# Reading a Two-Helix Binder Against a Transposase Surface

The surface covered here combines exposed strands, the loops beside them and one face of a helix. Greasy and aromatic side chains sit in its middle, with charged and polar ones around the rim. It belongs to an IS200/IS605 family transposase from Acidobacteriota, and the sequence shown may be a single domain of that protein. The binder is a 66-residue minibinder that lays two helices across this surface.

Every structure below is a computer model, and changes in binding are judged by a structure-prediction model's confidence in the interface, not by laboratory work.

Target sequence: MSESFTNLLYHIIFSTKDRRPLITSVYEPRLYEYIGGTIRGTGGIALSINGAEDHVHLLAKLRPDRALSDVLRDLKCNASGWMHDVFPEVRDFSWQRGYGAFTVSESHVEEVQRYLKFQKEHHSADFISGGIRSIPEG

Starting binder sequence: SKEEEIKYLKKAIKALEKQLKEAKKQLKETDEKDEDQRFALEIFIDTFERWIKAFKKRLKEVEAEQ

In silico complex, binder last:
């Protein structure tokens, strides 16, 4: 129980307030790093963090002894505070209340990770012929 | 192998469709006044629909190569 063999794997989606496109390429890498570190600090593991300028897709394994809503409330609060502290020009950055969350079976997790990596590569560049078959393992 | 990829794709599609169905059910059950939760669920549904479409397209391509 003290390590990542739990069955509490989630695909989580949450958005900026009013879907404002605030997560630009200037902020995205630092924000995603912060989110990943925050999840690790709760004893979880962020397997994938993706998204657009107005929302985040988080695929994460979380400890079963904390309610998902509490983890996400804390994550959102910490991330917005951190954004305000580090990037004073985005003081109006805030998250929309609510989130989508769906458990992901263990047999599905590797397929989802590979698809998310594949989608990100194709989103930032033209499609590569062969699709999923060219995605590295892990 | 081709056969392993087909098996993987079919399994992934089935799992994604199950989760999509559950997300659509949650959206129907979500109060129309709860705009925040509806936003989150709609993004979730859009993501799963895109993934399912991509996986199905890939499956058809692999099956056609047989």
């Amino acid at each position: 129980m003290s390590e990542s063999f739990t069955n509490l794997l989630y695909h989580i989606i949450f958005s900026t307030k009013d879907r404002r496109p605030l997560i630009t390429s200037v902020y995205e890498p630092r924000l995603y790093e912060y989110i990943g570190g925050t999840i690790r600090g709760t004893g979880g593991i962020a397997l994938s963090i993706n998204g657009a300028e107005d929302h985040v897709h988080l695929l994460a394994k979380l400890r079963p002894d904390r309610a998902l809503s509490d983890v996400l409330r804390d994550l959102k609060c910490n991330a917005s505070g951190w954004m305000h502290d580090v990037f004073p020009e985005v003081r109006d950055f805030s998250w929309q209340r609510g989130y989508g969350a769906f458990t992901v079976s263990e047999s599905h997790v590797e397929e989802v990770q590979r698809y998310l990596k594949f989608q990100k590569e194709h989103h930032s560049a033209d499609f590569i012929s062969g699709g999923i078959r060219s995605i590295p393992e892990g | 192998s081709k056969e392993e990829e087909i098996k993987y794709l079919k399994k992934a599609i089935k799992a994604l469709e199950k989760q999509l169905k559950e997300a659509k059910k949650q959206l129907k059950e979500t109060d129309e006044k709860d705009e925040d939760q509806r936003f989150a669920l709609e993004i979730f549904i859009d993501t799963f629909e895109r993934w399912i479409k991509a996986f199905k397209k890939r499956l058809k391509e692999v099956e056609a190569e047989q």

In the starting model, binder Phe44 on helix 2 packs against target His11, Ile13, Gly100 and Phe102. Further along that helix, binder Trp51 covers target His11, Tyr115, Leu116 and Gln119. Helix 1 contributes binder Gln19 and Glu22, both against target Phe102. This design is the first baseline. Each mutant is compared with the baseline of its moment, and replaces it only if predicted to be better.

## 1. Positions 8, 43 and 51

The Tyr8 to Leu, Ile43 to Leu, Trp51 to Met mutant probably binds about as strongly as the baseline, by prediction. Tyr8 packs on target Glu111 and Arg114, while Leu8 moves to Tyr115. Ile43 touches only target Arg19; Leu43 reaches Ile13, Ser15, Arg19 and His55. Met51 keeps none of Trp51's steady contacts. The greasy contacts gained at position 43 may offset those lost at 51. The baseline stays as it was.

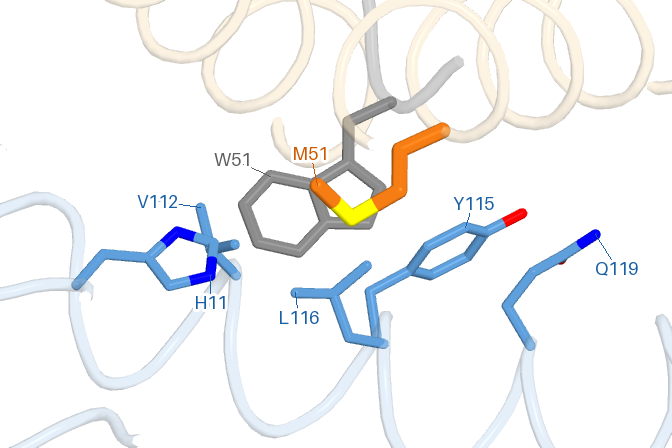
Trp51 to Met, drawn with target His11, Val112, Tyr115, Leu116 and Gln119; the old side chain is gray, the new one orange and the target's residues blue. These views use one predicted model apiece and draw its polar contacts as dashes; the text follows the consensus of the predictions, so the two can differ.

## 2. Positions 8, 40 and 51

With Tyr8 to Leu's alternative, Tyr8 to His, alongside Ala40 to Ile and Trp51 to Met, the binder plausibly binds the target far better, on the model's evidence. His8 only grazes target Ser107 and Glu111. Ala40 rests on target Gly98 and Tyr99, whereas Ile40 packs on Ile13 and Tyr99. Met51 now holds Tyr115 and Leu116, but not His11 or Gln119. The whole binder also shifts, giving Ala12 a contact with target His108 and costing Gln37 its hydrogen bond to the backbone of Tyr99. Ile40's larger greasy surface may help, though the three mutations are not separated. All three carry forward into the new baseline.

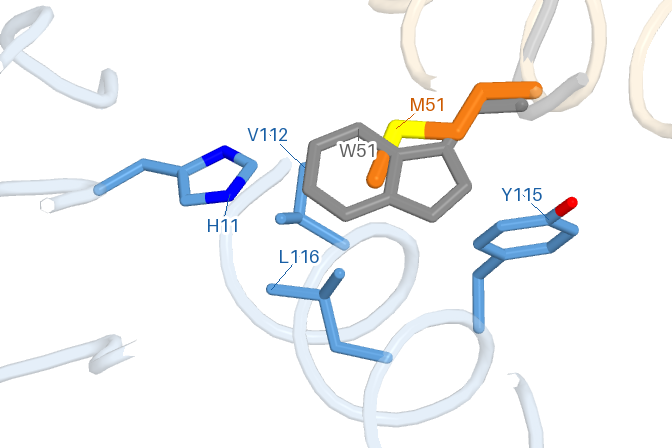
Trp51 to Met, with the old binder laid onto the new pose, beside target His11, Val112, Tyr115 and Leu116.

## 3. Positions 19, 22 and 40

For this binder, Gln19 to Ile, Glu22 to Lys and Ile40 to Val together are predicted to hinder binding severely. In the baseline, Gln19 packs on target Phe102 and hydrogen-bonds to the backbone of Thr103. Ile19 keeps the packing, but its side chain cannot form that bond. Lys22 still lies on Phe102, as Glu22 does. Val40 keeps Tyr99 but exchanges Ile13 for Gln96. The lost polar contact and the smaller side chain at 40 may both contribute; the binder also shifts, so the blame cannot be divided. The baseline is unchanged.

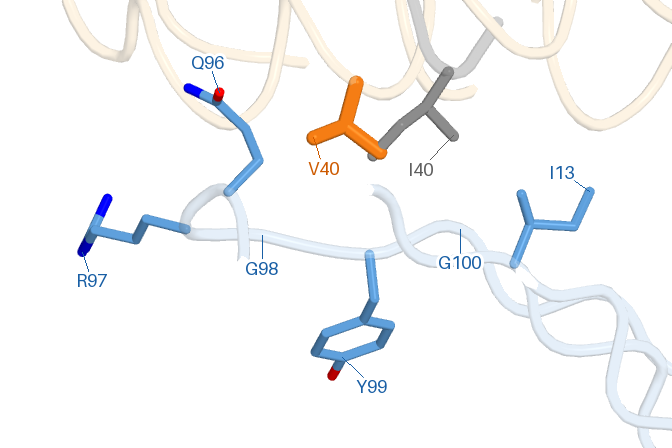
Ile40 to Val, near target Ile13, Gln96, Arg97, Gly98, Tyr99 and Gly100.

## 4. Positions 40, 43 and 48

What Ile40 to Leu, Ile43 to Phe and Phe48 to Met do to binding, as predicted, is weaken it greatly. Leu40 gives up target Ile13 for Ser15 and Gly98, keeping Tyr99. Phe43 retains the baseline contacts with Ile13 and His55 and adds Arg19. Met48 leaves Phe102, where Phe48 packs, for Tyr115. Losing an aromatic partner for Phe102 is one plausible cost, but the pose moves too, and Gln19 loses both its contacts. The baseline remains in place.

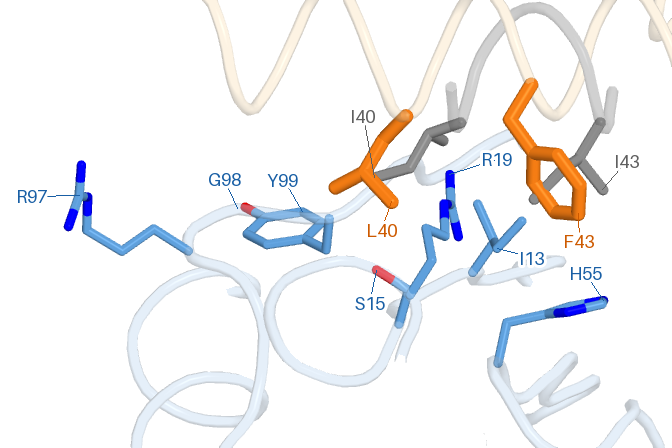
Ile40 to Leu and Ile43 to Phe, near target Ile13, Ser15, Arg19, His55, Arg97, Gly98 and Tyr99.

## 5. Positions 12, 26 and 39

According to the prediction, the Ala12 to Ile, Gln26 to Arg, Phe39 to Lys mutant binds the target worse than the baseline. Ile12 keeps target His108 and adds Glu111, and Arg26 settles on Phe102, which Gln26 only brushes. Phe39 packs on target Ser15 and Arg19; Lys39 instead forms a salt bridge with Asp18. As the binder shifts, Ile40 loses Ile13 and Met51 loses Leu116. The new charge pair may not repay those lost greasy contacts. No mutation is kept.

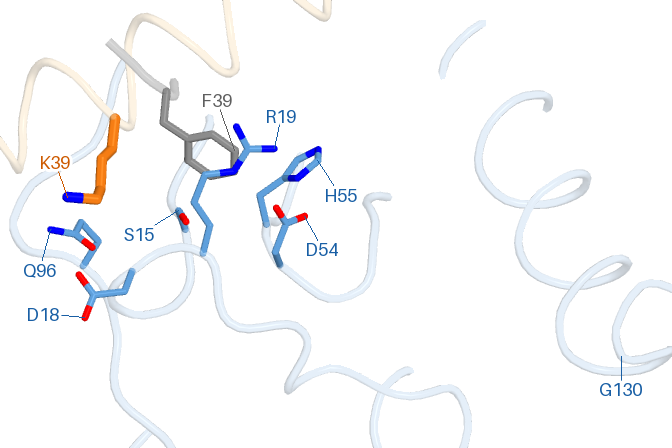
Phe39 to Lys, near target Ser15, Asp18, Arg19, Asp54, His55, Gln96 and Gly130.

## 6. Positions 11 and 41

The Lys11 to Ser, Leu41 to Trp mutant probably binds about as strongly as the baseline, by prediction. Lys11 only skims target Ser107, while Ser11 packs on His108 and hydrogen-bonds to it. Leu41 has no lasting target contact; Trp41 lies on Gly100 and Phe102. However, binder Asp36 now sits near target Asp18, and these like charges may offset some of the gain. The baseline does not change.

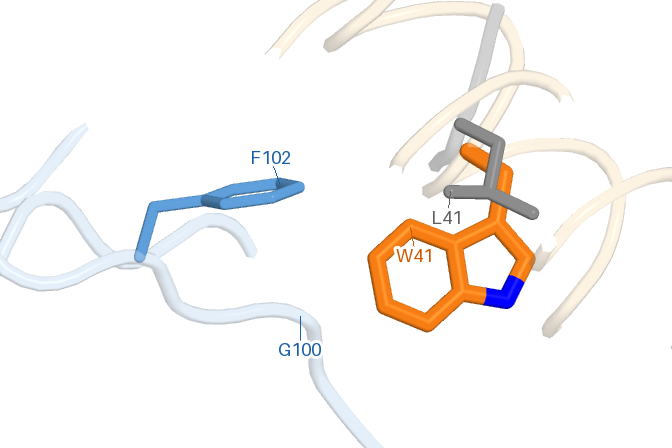
Leu41 to Trp, near target Gly100 and Phe102.

## 7. Positions 23, 26 and 39

With Ala23 to Phe, Gln26 to Leu and Phe39 to Leu in place, the binder plausibly binds the target far worse, the model suggests. Ala23 packs on target Phe102, but the much larger Phe23 finds no steady partner, and neither does Leu26. Leu39 exchanges Ser15 for Asp18 and Gln96, keeping Arg19. The pose shifts, and Gln19 loses its hydrogen bond to the backbone of Thr103. Phe23 may simply be too bulky for this spot, though three mutations arrive together. The baseline stands.

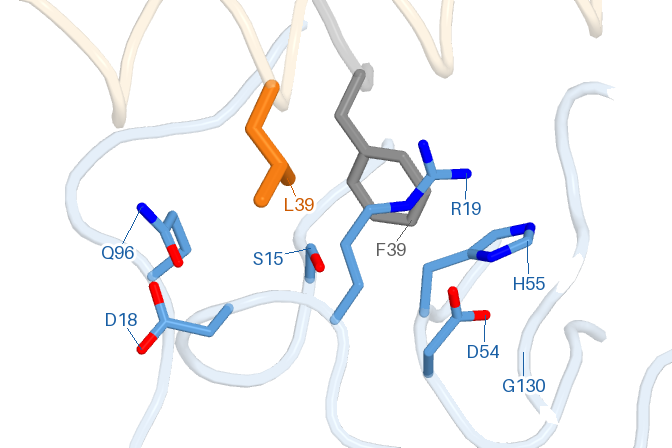
Phe39 to Leu, near target Ser15, Asp18, Arg19, Asp54, His55, Gln96 and Gly130.

## 8. Positions 39 and 50

For this binder, Phe39 to Tyr with Arg50 to Gly is predicted to help binding. Tyr39 keeps Phe39's packing on target Ser15 and Arg19, and adds both packing and a hydrogen bond with Asp54. Arg50 merely grazes Tyr115 and His122, and Gly50 does little more than brush Tyr115. Nearby, Thr47 gains packing on Tyr115 and a hydrogen bond to Gln119. Tyrosine's polar hydroxyl beside an acidic residue is a likely source of the gain, although the effect of Gly50 is not isolated. Both mutations join the baseline.

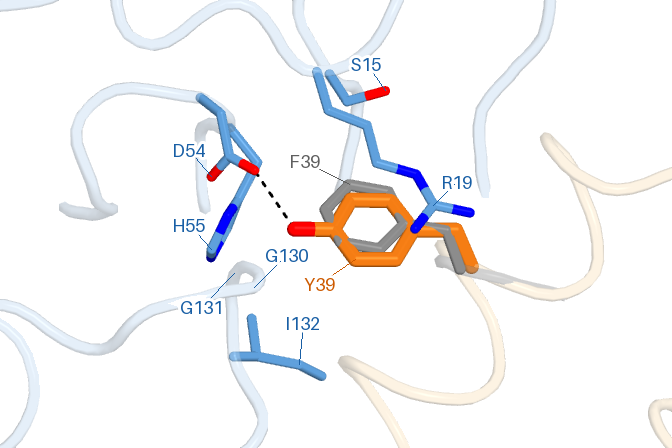
Phe39 to Tyr, near target Ser15, Arg19, Asp54, His55, Gly130, Gly131 and Ile132.

## 9. Positions 8, 40 and 51

What His8 to Phe, Ile40 to Lys and Met51 to Trp do to binding, as predicted, is weaken it greatly. The model cannot place this mutant reliably, so there are no new contacts to interpret. In the baseline, His8 hovers near target Ser107 and Glu111, Ile40 packs on Ile13 and Tyr99, and Met51 covers Val112, Tyr115 and Leu116. A charged lysine is a doubtful substitute for isoleucine against Ile13, but its share of the loss is unknown. The baseline holds.

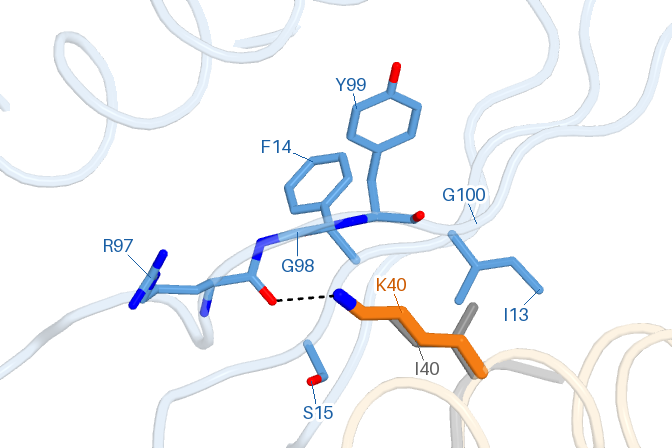
Ile40 to Lys, near target Ile13, Phe14, Ser15, Arg97, Gly98, Tyr99 and Gly100.

## 10. Positions 15, 35 and 48

According to the prediction, the Ala15 to Ile, Glu35 to Phe, Phe48 to Trp mutant binds the target worse than the baseline. Ile15 packs on target His108, which Ala15 only grazes. Phe35 stays as loosely near Arg19 as Glu35, and Trp48 remains on Phe102. Yet Gln19, Glu22 and Ala23 all lose their packing on Phe102. Added bulk may be pushing helix 1 away, but the contacts don't say which mutation is responsible. Nothing carries forward.

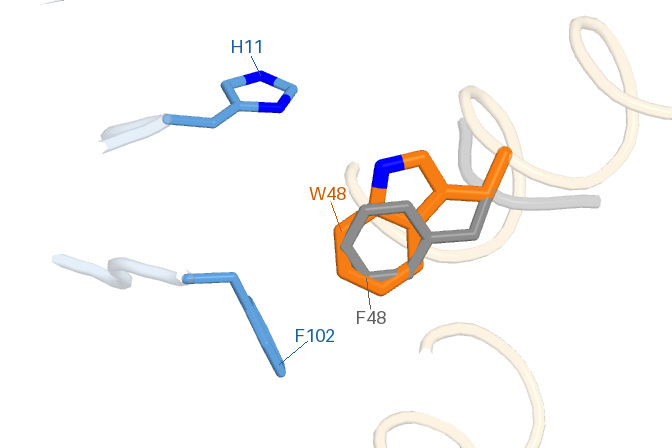
Phe48 to Trp, near target His11 and Phe102.

## 11. Positions 40, 43 and 44

The Ile40 to Val, Ile43 to Leu, Phe44 to Tyr mutant probably binds less strongly than the baseline, by prediction. Val40 keeps target Ile13 but loses Tyr99. Leu43 matches Ile43, packing on Ile13 and His55. Tyr44 retains most of Phe44's packing, loses Ile12, and gains hydrogen bonds to the backbone of His11, Ile13, Gly100 and Ala101. Those added bonds don't explain a loss; valine's smaller size at 40 may be part of it. The baseline persists.

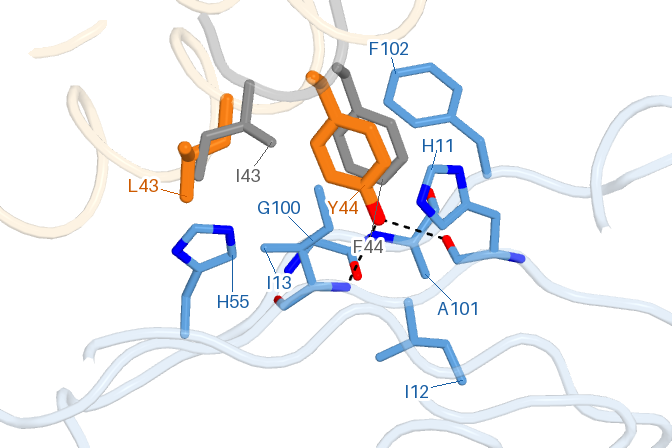
Phe44 to Tyr and Ile43 to Leu, near target His11, Ile12, Ile13, His55, Gly100, Ala101 and Phe102.

## 12. Positions 23, 44 and 48

With Ala23 to Leu, Phe44 to Ala and Phe48 to Arg in place, the binder plausibly binds the target far worse, the model suggests. Phe44 packs on target His11, Ile12, Ile13, Gly100, Ala101 and Phe102; Ala44 reaches only Phe102. Arg48 trades packing on Phe102 for a hydrogen bond to His11. Leu23 still touches Phe102, but Gln19 and Glu22 no longer do. The small alanine probably leaves much of the greasy surface uncovered, alongside whatever the other mutations cost. The baseline is retained.

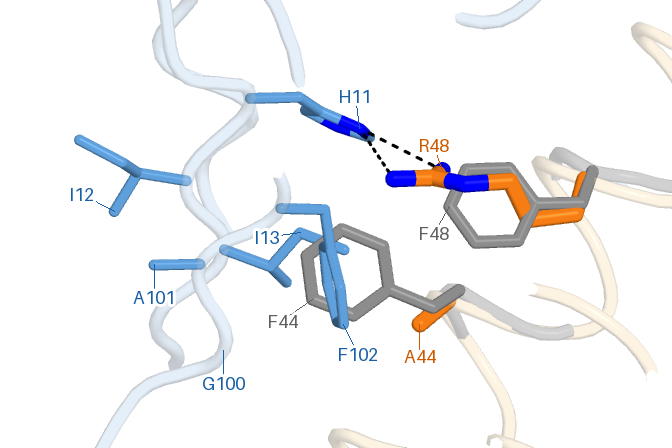
Phe44 to Ala and Phe48 to Arg, near target His11, Ile12, Ile13, Gly100, Ala101 and Phe102.

## 13. Positions 43, 44 and 54

For this binder, Ile43 to His, Phe44 to Ile and Ala54 to Val together are predicted to hinder binding severely. His43 keeps target His55 and hydrogen-bonds to Arg19, but loses Ile13. Ile44 holds only Ile13 and Phe102 from Phe44's wide set of contacts. Val54 leaves Tyr115 for Phe118. The pose shifts as well. Isoleucine probably cannot cover as much surface as the larger, aromatic phenylalanine, though the mutations are not separated. The same baseline continues.

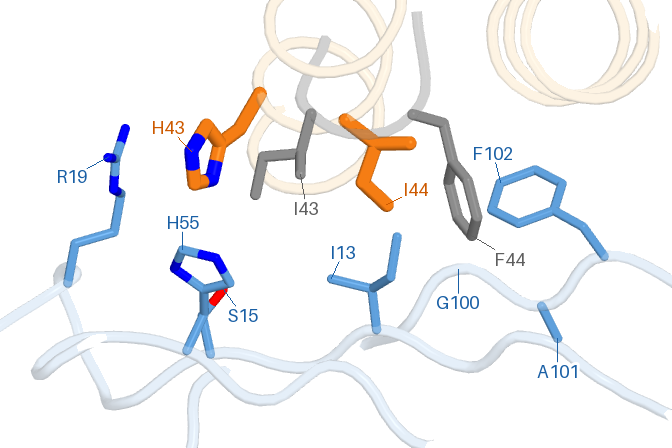
Phe44 to Ile and Ile43 to His, near target Ile13, Ser15, Arg19, His55, Gly100, Ala101 and Phe102.

## 14. Positions 19 and 22

What Gln19 to Asn and Glu22 to Gln do to binding, as predicted, is leave it about as it is. Asn19 still packs on target Phe102 and hydrogen-bonds to the backbone of Thr103, just as Gln19 does. Gln22 also remains on Phe102. The only listed loss is Tyr39's packing on Ser15. Asparagine carries the same polar group as glutamine, which may explain why the contact survives. The baseline is not replaced.

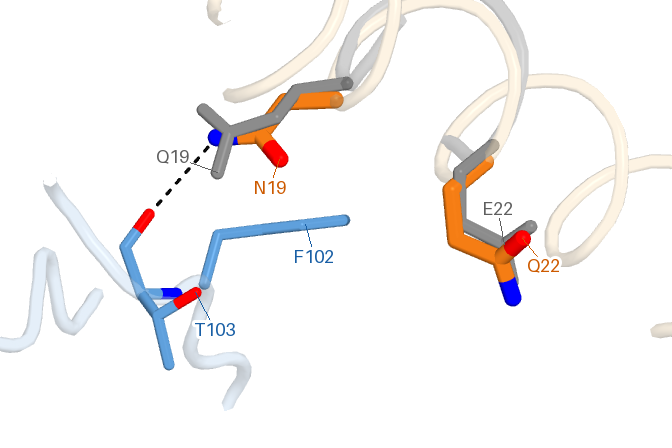
Gln19 to Asn and Glu22 to Gln, near target Phe102 and Thr103.

## 15. Positions 8, 39 and 44

According to the prediction, the His8 to Phe, Tyr39 to Leu, Phe44 to Trp mutant binds the target far worse than the baseline. Again the model offers no trustworthy placement, so only the old contacts can be read. Tyr39 packs on target Ser15, Arg19 and Asp54 and hydrogen-bonds to Asp54; leucine's side chain cannot make that bond. Trp44 may be too large for Phe44's place, but neither suggestion can be tested here. The baseline is kept.

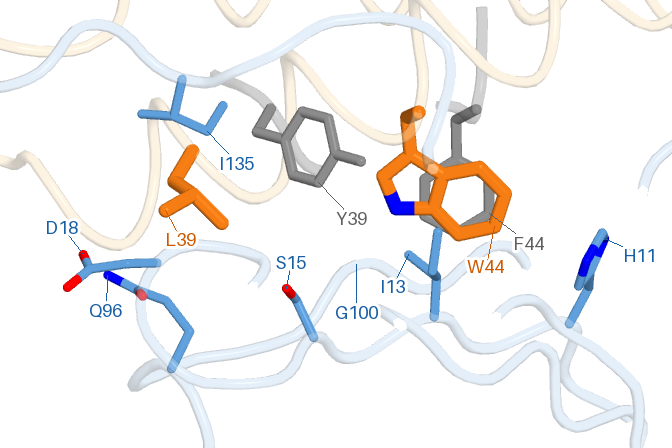
Phe44 to Trp and Tyr39 to Leu, near target His11, Ile13, Ser15, Asp18, Gln96, Gly100 and Ile135.

## 16. Positions 23 and 39

The Ala23 to Asn, Tyr39 to Phe mutant probably binds far less strongly than the baseline, by prediction. Phe39 still packs on target Ser15 and Arg19, but loses both the packing and the hydrogen bond with Asp54. Asn23 has no steady contact, where Ala23 packs on Phe102. Gln19 also loses its bond to the backbone of Thr103. The missing hydroxyl at 39 and the polar side chain at 23 may each hurt. The baseline remains.

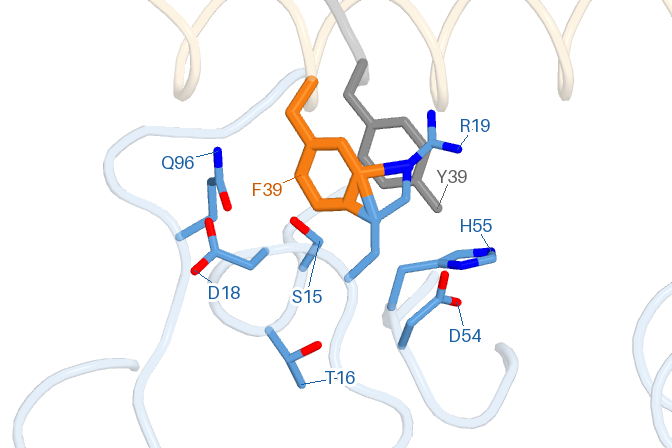
Tyr39 to Phe, near target Ser15, Thr16, Asp18, Arg19, Asp54, His55 and Gln96.

## 17. Positions 12, 23 and 36

With Ala12 to Ile, Ala23 to Glu and Asp36 to Leu in place, the binder plausibly binds the target far worse, the model suggests. No dependable pose emerges. In the baseline, Ala12 packs on target His108, Ala23 on Phe102, and Asp36 both packs on and hydrogen-bonds to Gln96. Leucine's greasy side chain cannot replace that last bond, which may account for part of the loss. The baseline is untouched.

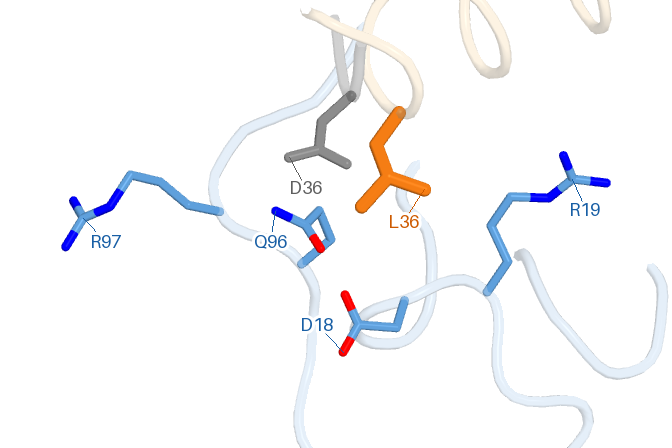
Asp36 to Leu, near target Asp18, Arg19, Gln96 and Arg97.

## 18. Positions 11, 12 and 41

For this binder, Lys11 to Ser, Ala12 to Val and Leu41 to Trp together are predicted to help binding. Ser11 hydrogen-bonds to target His108, and Trp41 again covers Gly100 and Phe102. Val12 keeps Ala12's contact with His108 and adds Glu111. His8 now packs on and hydrogen-bonds to Glu111, while Tyr39 loses Ser15. Valine's modest extra bulk may be useful, since Ser11 and Trp41 without it made little difference in an earlier baseline; that background differed, so this is only a hint. All three mutations enter the baseline.

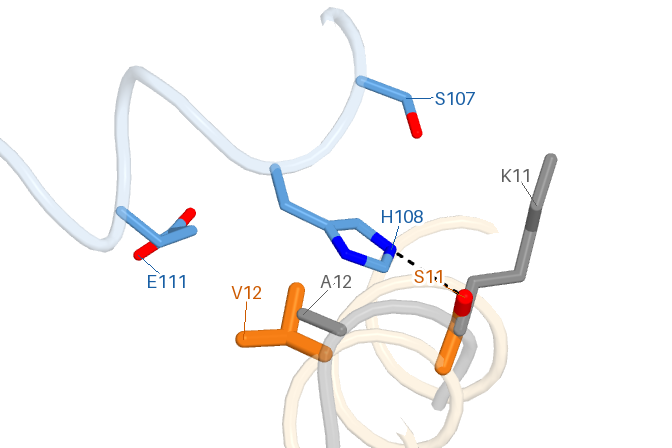
Ala12 to Val and Lys11 to Ser, near target Ser107, His108 and Glu111.

## 19. Positions 23, 40 and 43

What Ala23 to Glu, Ile40 to Leu and Ile43 to Val do to binding, as predicted, is weaken it greatly. All three positions keep their main partners: Glu23 touches target Phe102, Leu40 holds Ile13 and Tyr99 and adds Phe14, and Val43 stays on Ile13 and His55. The losses lie on helix 1, where His8 drops Glu111, Ser11 drops His108 and Gln19 drops its bond to the backbone of Thr103. A charge placed against greasy Phe102 may contribute. The baseline stays.

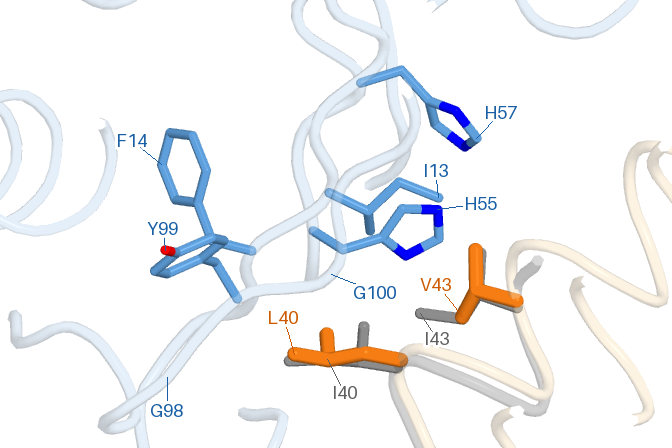
Ile40 to Leu and Ile43 to Val, near target Ile13, Phe14, His55, His57, Gly98, Tyr99 and Gly100.

## The final design

The overall best is the mutant from section 18, predicted to bind far better than the starting design. It carries His8, Ser11, Val12, Tyr39, Ile40, Trp41, Gly50 and Met51.

Final binder sequence: SKEEEIKHLKSVIKALEKQLKEAKKQLKETDEKDEDQRYIWEIFIDTFEGMIKAFKKRLKEVEAEQ

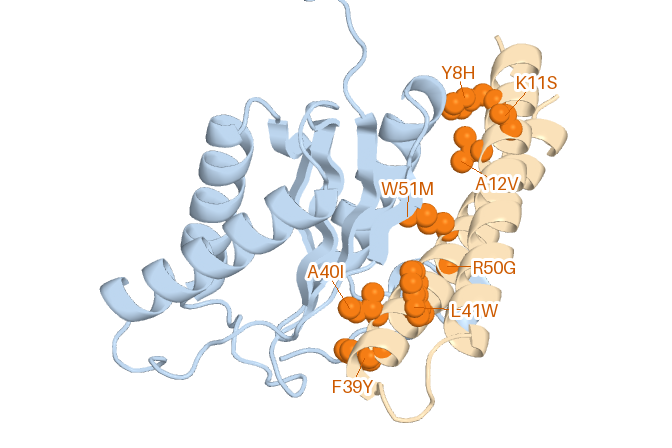
The whole final complex, with the target pale blue, the binder pale orange and the side chains that differ from the start shown as orange spheres.

## What this target wants from a binder

The predictions favor a greasy, aromatic center on helix 2. Phe44 covers target His11, Ile13, Gly100 and Phe102, and every mutant that replaces it, with Tyr, Ala, Ile or Trp, is predicted to be worse. Phe48 follows the same pattern against Phe102. Ile40 suits Ile13 and Tyr99; mutants carrying Val, Leu or Lys there all fall behind. Ile43 also looks like a sound choice, although Leu appears once in a neutral mutant. Because these changes always came in company, no single one is proven costly.

At the edges, the predictions favor polar groups with a partner. Tyr39 combines packing on Arg19 with a hydrogen bond to Asp54, and Asp36 pairs with Gln96. At position 19, Gln or Asn can bond to the backbone of Thr103. Toward the helical side, Ser11 and Val12 meet His108, while Met51 covers Val112, Tyr115 and Leu116.

What to avoid is mostly a poor fit. Position 23 seems to want small Ala against Phe102, as the mutants with Phe, Leu, Asn or Glu are all predicted to be far worse. A lone new salt bridge or hydrogen bond is no guarantee either: Lys39 and Tyr44 both gain polar contacts in mutants that lose ground. The safest course is to keep the greasy center covered, then add polar contacts around it.